The target is an RNase H type-1 domain-containing protein from Dipteronia, possibly just one domain of it.

Target sequence: MKNVMLYAPDQYKTNCCSVFDRGKGRIGFGIIIRNSKGEIMASSAQFIEARFSIKMSQLLAIKRSILFGMDCGLAPNTVEINESVSVNWLSSGSHKDSEYGVILDEIDDLMHSGDRIVFCGIPKRANMPAIALAKEALKISEEAFWMEECPPFINDIVKADKPM

Starting nanobody, numbered sequentially along the chain: EVQLVESGGGLVQTGDSLRLSCAASGSISSGNLMAWFRQAPGKQRELVARVGNFLPPYYADFAKVRFTISRDTAKQTVYLQMSSLRPEDTAVYYCAVFSAGGIYWGQGTQVTVSS

Predicted complex (target, then binder):
Amino acid sequence: MKNVMLYAPDQYKTNCCSVFDRGKGRIGFGIIIRNSKGEIMASSAQFIEARFSIKMSQLLAIKRSILFGMDCGLAPNTVEINESVSVNWLSSGSHKDSEYGVILDEIDDLMHSGDRIVFCGIPKRANMPAIALAKEALKISEEAFWMEECPPFINDIVKADKPM
Amino acid sequence: EVQLVESGGGLVQTGDSLRLSCAASGSISSGNLMAWFRQAPGKQRELVARVGNFLPPYYADFAKVRFTISRDTAKQTVYLQMSSLRPEDTAVYYCAVFSAGGIYWGQGTQVTVSS
Repeated sequence: MKNVMLYAPDQYKTNCCSVFDRGKGRIGFGIIIRNSKGEIMASSAQFIEARFSIKMSQLLAIKRSILFGMDCGLAPNTVEINESVSVNWLSSGSHKDSEYGVILDEIDDLMHSGDRIVFCGIPKRANMPAIALAKEALKISEEAFWMEECPPFINDIVKADKPM
Repeated sequence: EVQLVESGGGLVQTGDSLRLSCAASGSISSGNLMAWFRQAPGKQRELVARVGNFLPPYYADFAKVRFTISRDTAKQTVYLQMSSLRPEDTAVYYCAVFSAGGIYWGQGTQVTVSS
């Protein structure tokens, strides 16, 4: 039996991912936001031309996903990523005195700008829509956005992810 | 419901500047992500620039140097300052708002740049 809160306030779950093209020096970001019924509310493929470490790129994906949701009126309650080390840092407050301290402080400030955000590390196989969006961001000439629709190129991935 | 009204288009010469405006009216709940797109005859609509209350501005490569997007949050208005205009900038320019209810489009304003 699934525990469904029929009268709970709407909550948004955001999946995010970063990938990068070592040759071009581009970091792609994939963002997808779902409501409590699992319906896609928004998604985006974004990018920057930069070279950062894997951990920095994942923290940037988290920051961008929160900001994107806030600008769309879909501020997240849960952010899921396929990198567990960064989630531990956000949860524990560790590594604030490292090279990641500034971005960790920025994400911490965002966590407290509204409802508390919960960060979850998830396996790659559970984050395939966000991964596909991040890979698409490496190929496009301009940022892309989808509101209340499934991006066509991830349709099969999202259908395979359906609950029973 | 949200209505978007673009203004500021027209016929100008190569090298001229134009400032496009887009005023949003009605209920835009908490969405603040606004953009300019353009569509030339026979081509697909393309993103020019977008700006949020929280996300920093993004510009397409052709717009990075010559165009500036800005917004007036109090008036729910977005602007596109276009300088050094070229004939290839000739298009219908559309304002868009990305919100929980979908993408809301204006009716467009024509910009024509003569040689």

All structures and binding effects here come from computation, not from measurement.

What happens when the nanobody's CDR3 takes the swap Ile103→Glu? Predicted affinity rises, and this mutant becomes the working design. Ile103 lies against the target's Met147, whereas glutamate keeps no steady contact. Elsewhere, the binder's Ala100 gains contact with target Leu74, and its Leu33 loses target Phe145. A charged side chain may be more comfortable facing solvent, but the contacts do not clearly explain the gain.

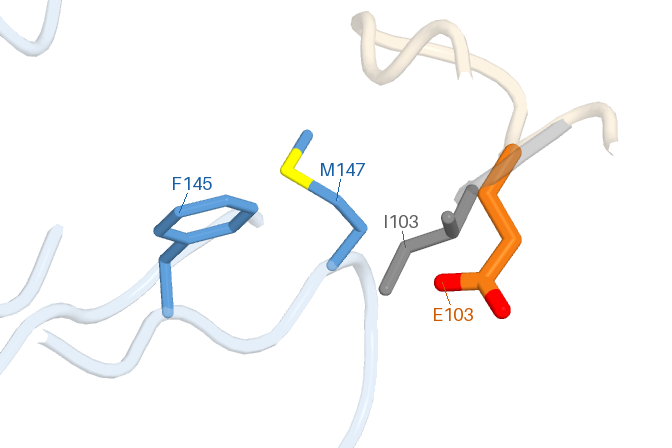
Ile103→Glu near target Phe145 and Met147, with the old side chain gray, the new one orange and the target's residues blue. In every panel, a dashed line is a polar contact in that particular model; a bond that most other predictions lack is treated as absent in the text.

How does the neighboring swap Gly102→Ile fare? Predicted affinity is essentially unchanged, so the working design keeps glycine. Gly102 only grazes target Glu148, and isoleucine only grazes target Met147. The binder's Leu33 and Glu103 pick up target Cys72 and Met147, respectively, while its Ala100 loses Leu74. The added bulk seems to find little to bury itself against.

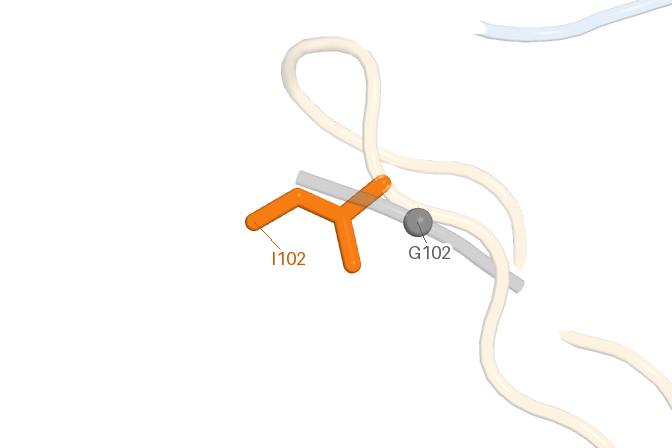
Gly102→Ile, with no target residue close enough to be drawn.

What does Gly52→Ser do in CDR2? The mutant ranks far worse and is set aside. Gly52 sits just within reach of target Asp71. Serine instead rests against target Glu148 and hydrogen-bonds to it, but with the nanobody docked differently. That bond belongs to another arrangement, suggesting that the original one accommodates even a small side chain poorly here.

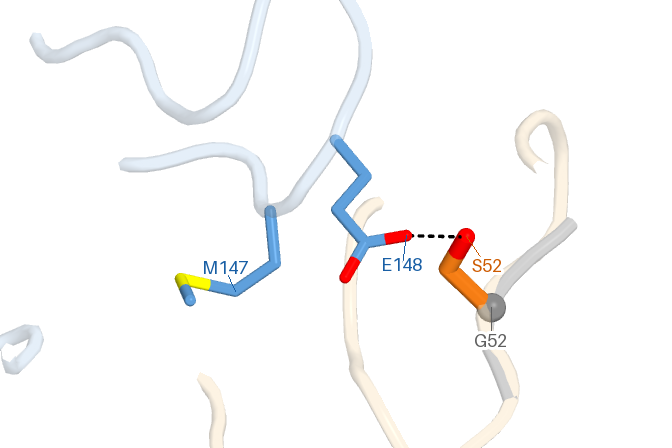
Gly52→Ser near target Met147 and Glu148, with the old binder laid onto the new pose.

What comes of pairing Leu55→Val with Tyr58→Leu, both in CDR2? Predicted affinity falls sharply, and no reliable complex is modelled. In the working design, Leu55 nestles against the target's helical Arg64, Leu67 and Phe68 and makes a backbone hydrogen bond to Asp71. Tyr58 lies against target Phe47, Glu142 and Glu143, hydrogen-bonding to the backbone of Glu143. Valine has less reach, and leucine lacks tyrosine's ring and hydroxyl, so either swap could be responsible. Neither is kept.

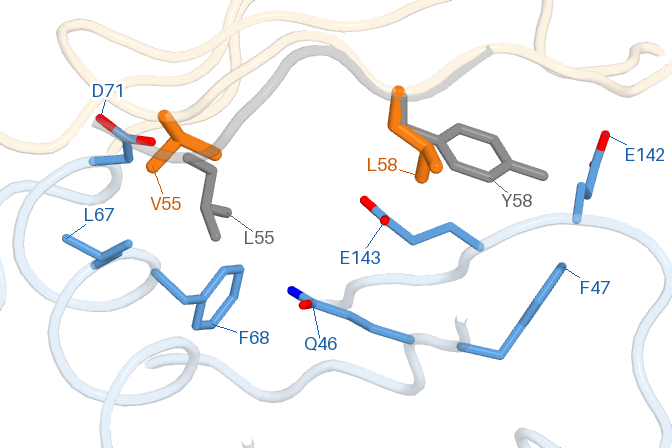
Leu55→Val and Tyr58→Leu laid onto the earlier pose, near target Phe47, Leu67, Phe68, Asp71, Glu142 and Glu143.

How does the binder respond to Gly52→His? The predicted effect is strongly negative, so glycine stays. Its faint contact with target Asp71 gives way to a model with no dependable docking. Since both serine and histidine upset the pose, the position probably needs glycine's tiny size or its unusual backbone freedom.

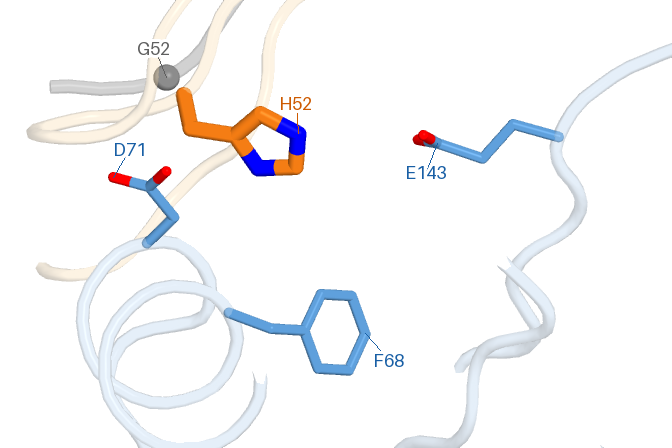
Gly52→His laid onto the earlier pose, near target Phe68, Asp71 and Glu143.

What about Gly31→Asn in CDR1 together with Pro57→Thr in CDR2? Predicted affinity increases, and both swaps join Glu103 in the working design. Asparagine, like glycine before it, merely brushes the target from Met70 to Gly73, and neither residue at position 57 makes a lasting contact. The binder even loses backbone hydrogen bonds from Leu33 to target Asp71 and from Leu47 to target Glu142. The contacts do not explain the gain, and neither swap can be credited alone.

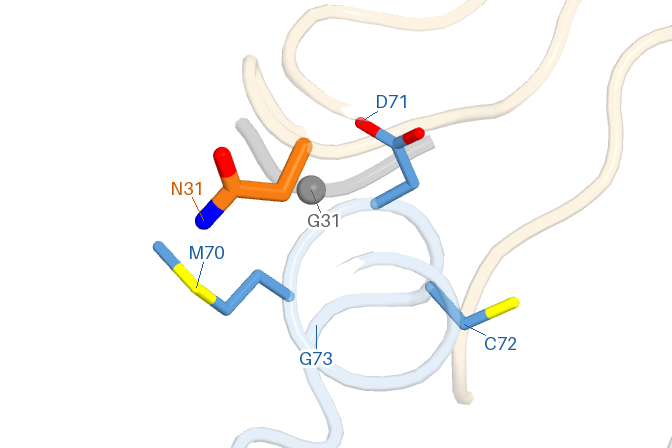
Gly31→Asn beside target Met70, Asp71, Cys72 and Gly73.

What is the effect of Leu33→Lys in CDR1? This mutant ranks much worse and is dropped. Leu33 sits against target Phe68 and Asp71, while the lysine version cannot be placed with confidence. A positive charge might seem a good partner for aspartate, but the likely cost is losing leucine's nonpolar fit against the phenylalanine ring.

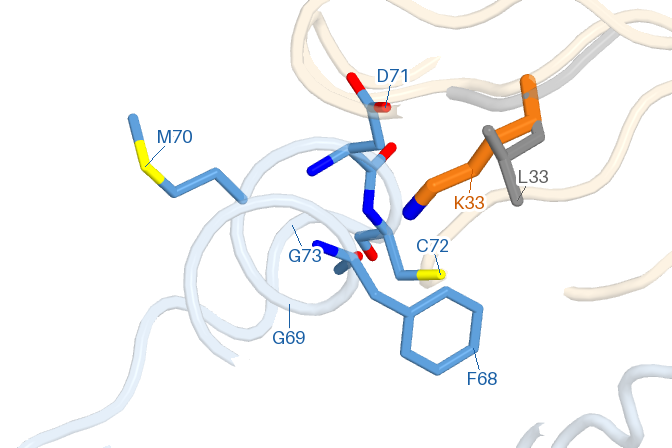
Leu33→Lys laid onto the earlier pose, beside the target stretch from Phe68 to Gly73.

How do Asn31→Leu and Asn53→Glu act together? Predicted affinity decreases, and the working design stands. Leucine turns a light touch into closer contact with target Gly73, and the binder's Leu33 gains target Cys72. In CDR2, Glu53 retains the backbone hydrogen bond that asparagine makes to target Asp71. Putting a negative charge near that aspartate may outweigh the extra packing, although the two swaps are not separated.

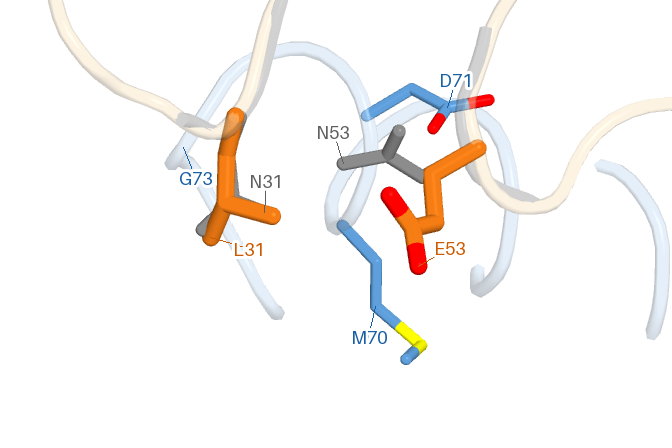
Asn31→Leu and Asn53→Glu near target Met70, Asp71 and Gly73.

What follows from Leu55→Ile combined with Phe98→Tyr? The predicted effect is large and negative, with no trustworthy pose, and both are discarded. Leu55 covers target Leu67 and Phe68, while Phe98 in CDR3 rests on the strand residues Phe145 and Met147. Isoleucine branches closer to the backbone, as valine does, and tyrosine brings a hydroxyl to a nonpolar patch. Either modest change could spoil a snug fit.

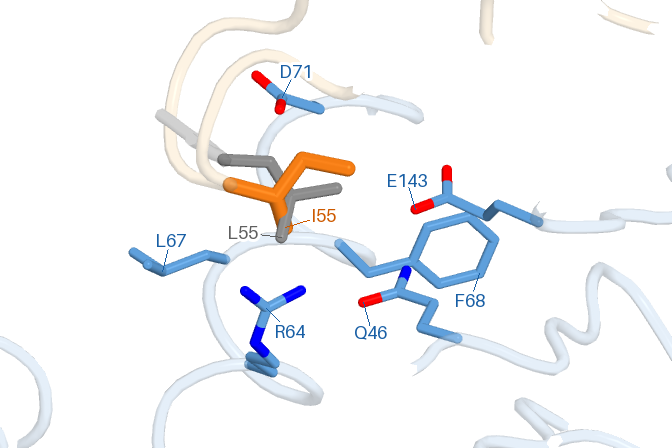
Leu55→Ile laid onto the earlier pose, near target residues including Arg64, Leu67, Phe68 and Asp71.

What if Leu33→Phe accompanies Phe54→Leu? Predicted affinity drops steeply, so neither is carried forward. Leu33 normally meets target Phe68 and Asp71. Phe54 in CDR2 spreads over target Leu67, Met70 and Asp71, with a backbone hydrogen bond to the last. The mutant has no convincing bound arrangement although both positions remain hydrophobic, which suggests that shape matters at one or both.

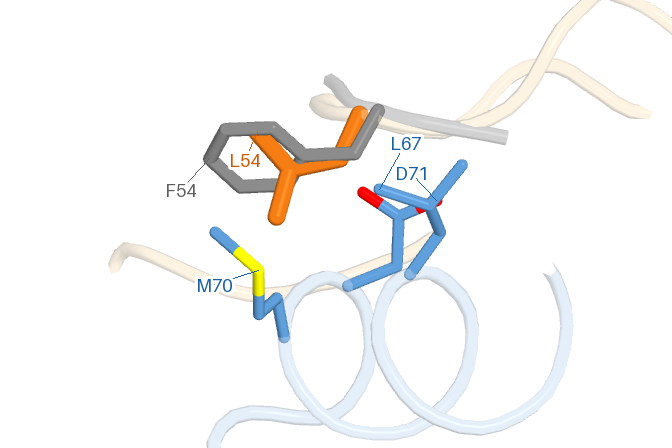
Phe54→Leu laid onto the earlier pose, near target Leu67, Met70 and Asp71.

Where does Asn32→His in CDR1 leave the design? It ranks about the same, and asparagine is retained. Both residues form a hydrogen bond from their own backbone to that of target Asp71. Because this bond does not use the side chain, it plausibly survives the swap undisturbed.

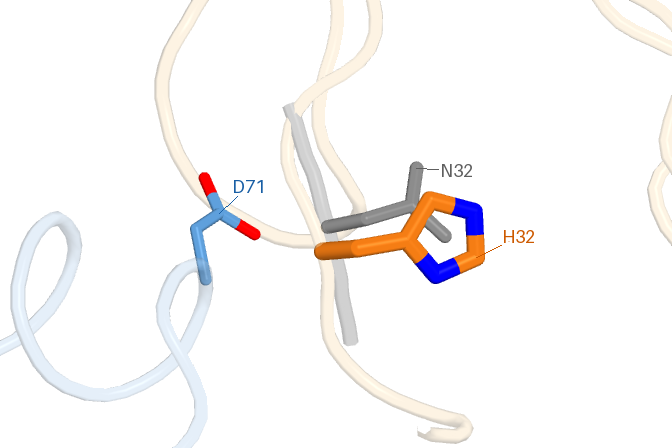
Asn32→His beside target Asp71.

And Asn32→Asp at the same position? Predicted affinity falls a long way, and the swap is rejected. The backbone could in principle still bond to target Asp71, yet no reliable pose emerges. Aspartate is nearly the size of asparagine, and the larger histidine is tolerated, so repulsion between negative charges is the likely cause.

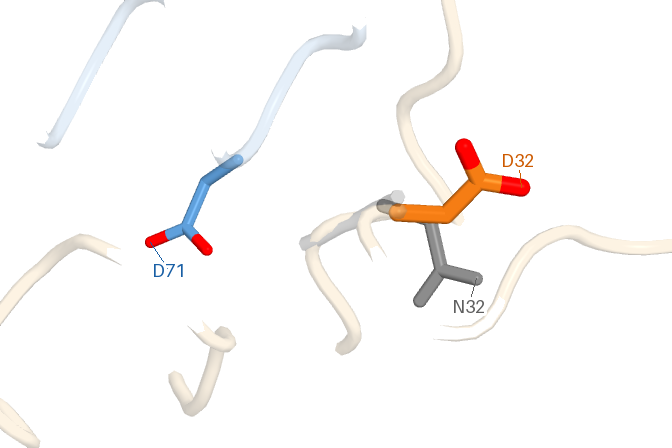
Asn32→Asp laid onto the earlier pose, beside target Asp71.

What results when Asn32→Asp is joined by Phe98→Trp? The mutant ranks far below the working design, which stays as it is. With docking uncertain, neither position 32's bond to target Asp71 nor position 98's contact with target Phe145 and Met147 can be confirmed. Asp32 already has this effect alone, so all we learn of tryptophan is that it does not compensate.

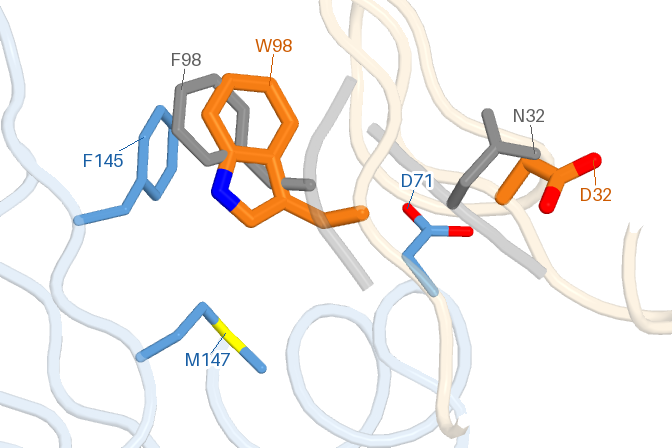
Phe98→Trp and Asn32→Asp, with target Asp71, Phe145 and Met147.

How does the pair Asn31→Val and Phe98→Ser turn out? Predicted affinity decreases greatly, no credible complex forms in the model, and the pair is left behind. Asn31 only skims the target from Met70 to Gly73, whereas Phe98 covers target Phe145 and Met147. Replacing that ring with a small polar group is the more obvious suspect, though valine may contribute.

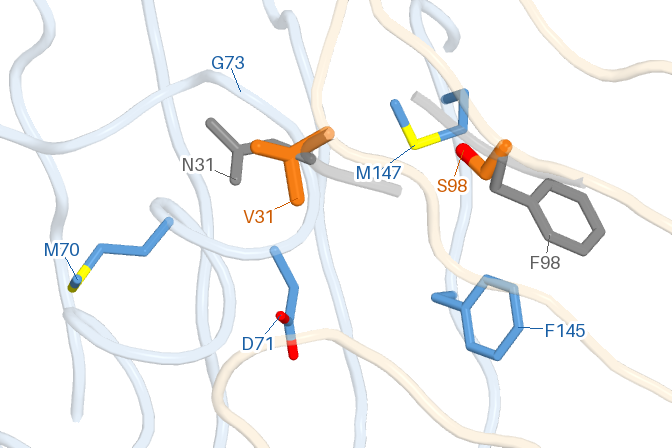
Phe98→Ser and Asn31→Val laid onto the earlier pose, near target Met70, Asp71, Gly73, Phe145 and Met147.

What do Asn31→Pro and Glu103→Lys bring about? The predicted effect is negative, and neither is adopted. Proline presses on target Met70 and Asp71, which asparagine only brushes. Lysine hydrogen-bonds to the backbone of target Met147, a residue that glutamate just grazes. However, the binder's Leu33 loses target Phe68, its Leu47 loses Glu142, and its Ala100 trades Leu74 for Gly73. The new contacts appear to come at the expense of more useful ones.

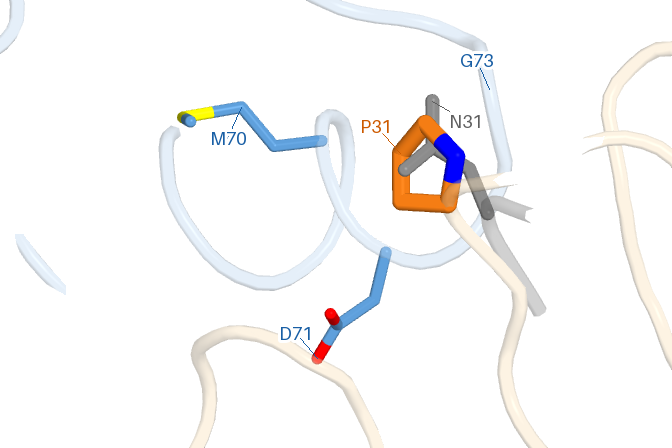
Asn31→Pro near target Met70, Asp71 and Gly73.

What does Arg50→Ile do in CDR2? The mutant ranks far worse, and arginine remains. Arg50 forms a salt bridge with target Glu143 and lies against both that residue and Phe145, though it also sits near the target's positive Arg64. Isoleucine removes the like-charge pairing but yields no dependable pose. Arginine's salt bridge and long reach seem to be worth more than the repulsion costs.

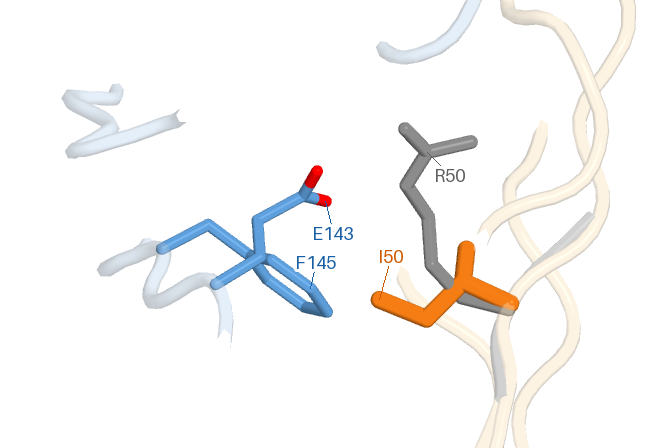
Arg50→Ile laid onto the earlier pose, near target Glu143 and Phe145.

The best design overall carries Gly31→Asn, Pro57→Thr and Ile103→Glu. It ranks far better than the starting nanobody, and its interface is predicted with confidence.

Final sequence: EVQLVESGGGLVQTGDSLRLSCAASGSISSNNLMAWFRQAPGKQRELVARVGNFLPTYYADFAKVRFTISRDTAKQTVYLQMSSLRPEDTAVYYCAVFSAGGEYWGQGTQVTVSS

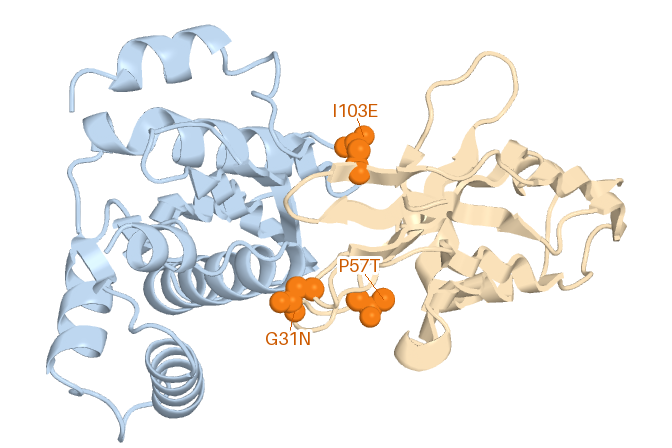
The whole final complex, with the target pale blue, the binder pale orange and the side chains that differ from the start as orange spheres.

Against this target, the predictions favor a binder that gathers around Asp71, with backbone hydrogen bonds from positions 32, 53, 54 and 55, while Ala100 bonds to the backbone of the target's adjacent Cys72. The binder's Leu33, Phe54 and Leu55 supply nonpolar cover for target Leu67, Phe68 and Met70, and its Phe98 covers target Phe145 and Met147. At the target's acidic Glu142 and Glu143, the favored partners are a positive Arg50, the ring and hydroxyl of Tyr58, and framework Leu47. The evidence for keeping positions 54, 55, 58 and 98 comes only from paired swaps.

The predictions argue against adding a side chain at the binder's Gly52, putting lysine at 33, removing arginine at 50, or placing a negative charge near target Asp71, most clearly at position 32. The gains come from polar residues at the margins, Glu103 and the Asn31 and Thr57 pair, so the favored approach is to preserve the central contacts and vary the edges.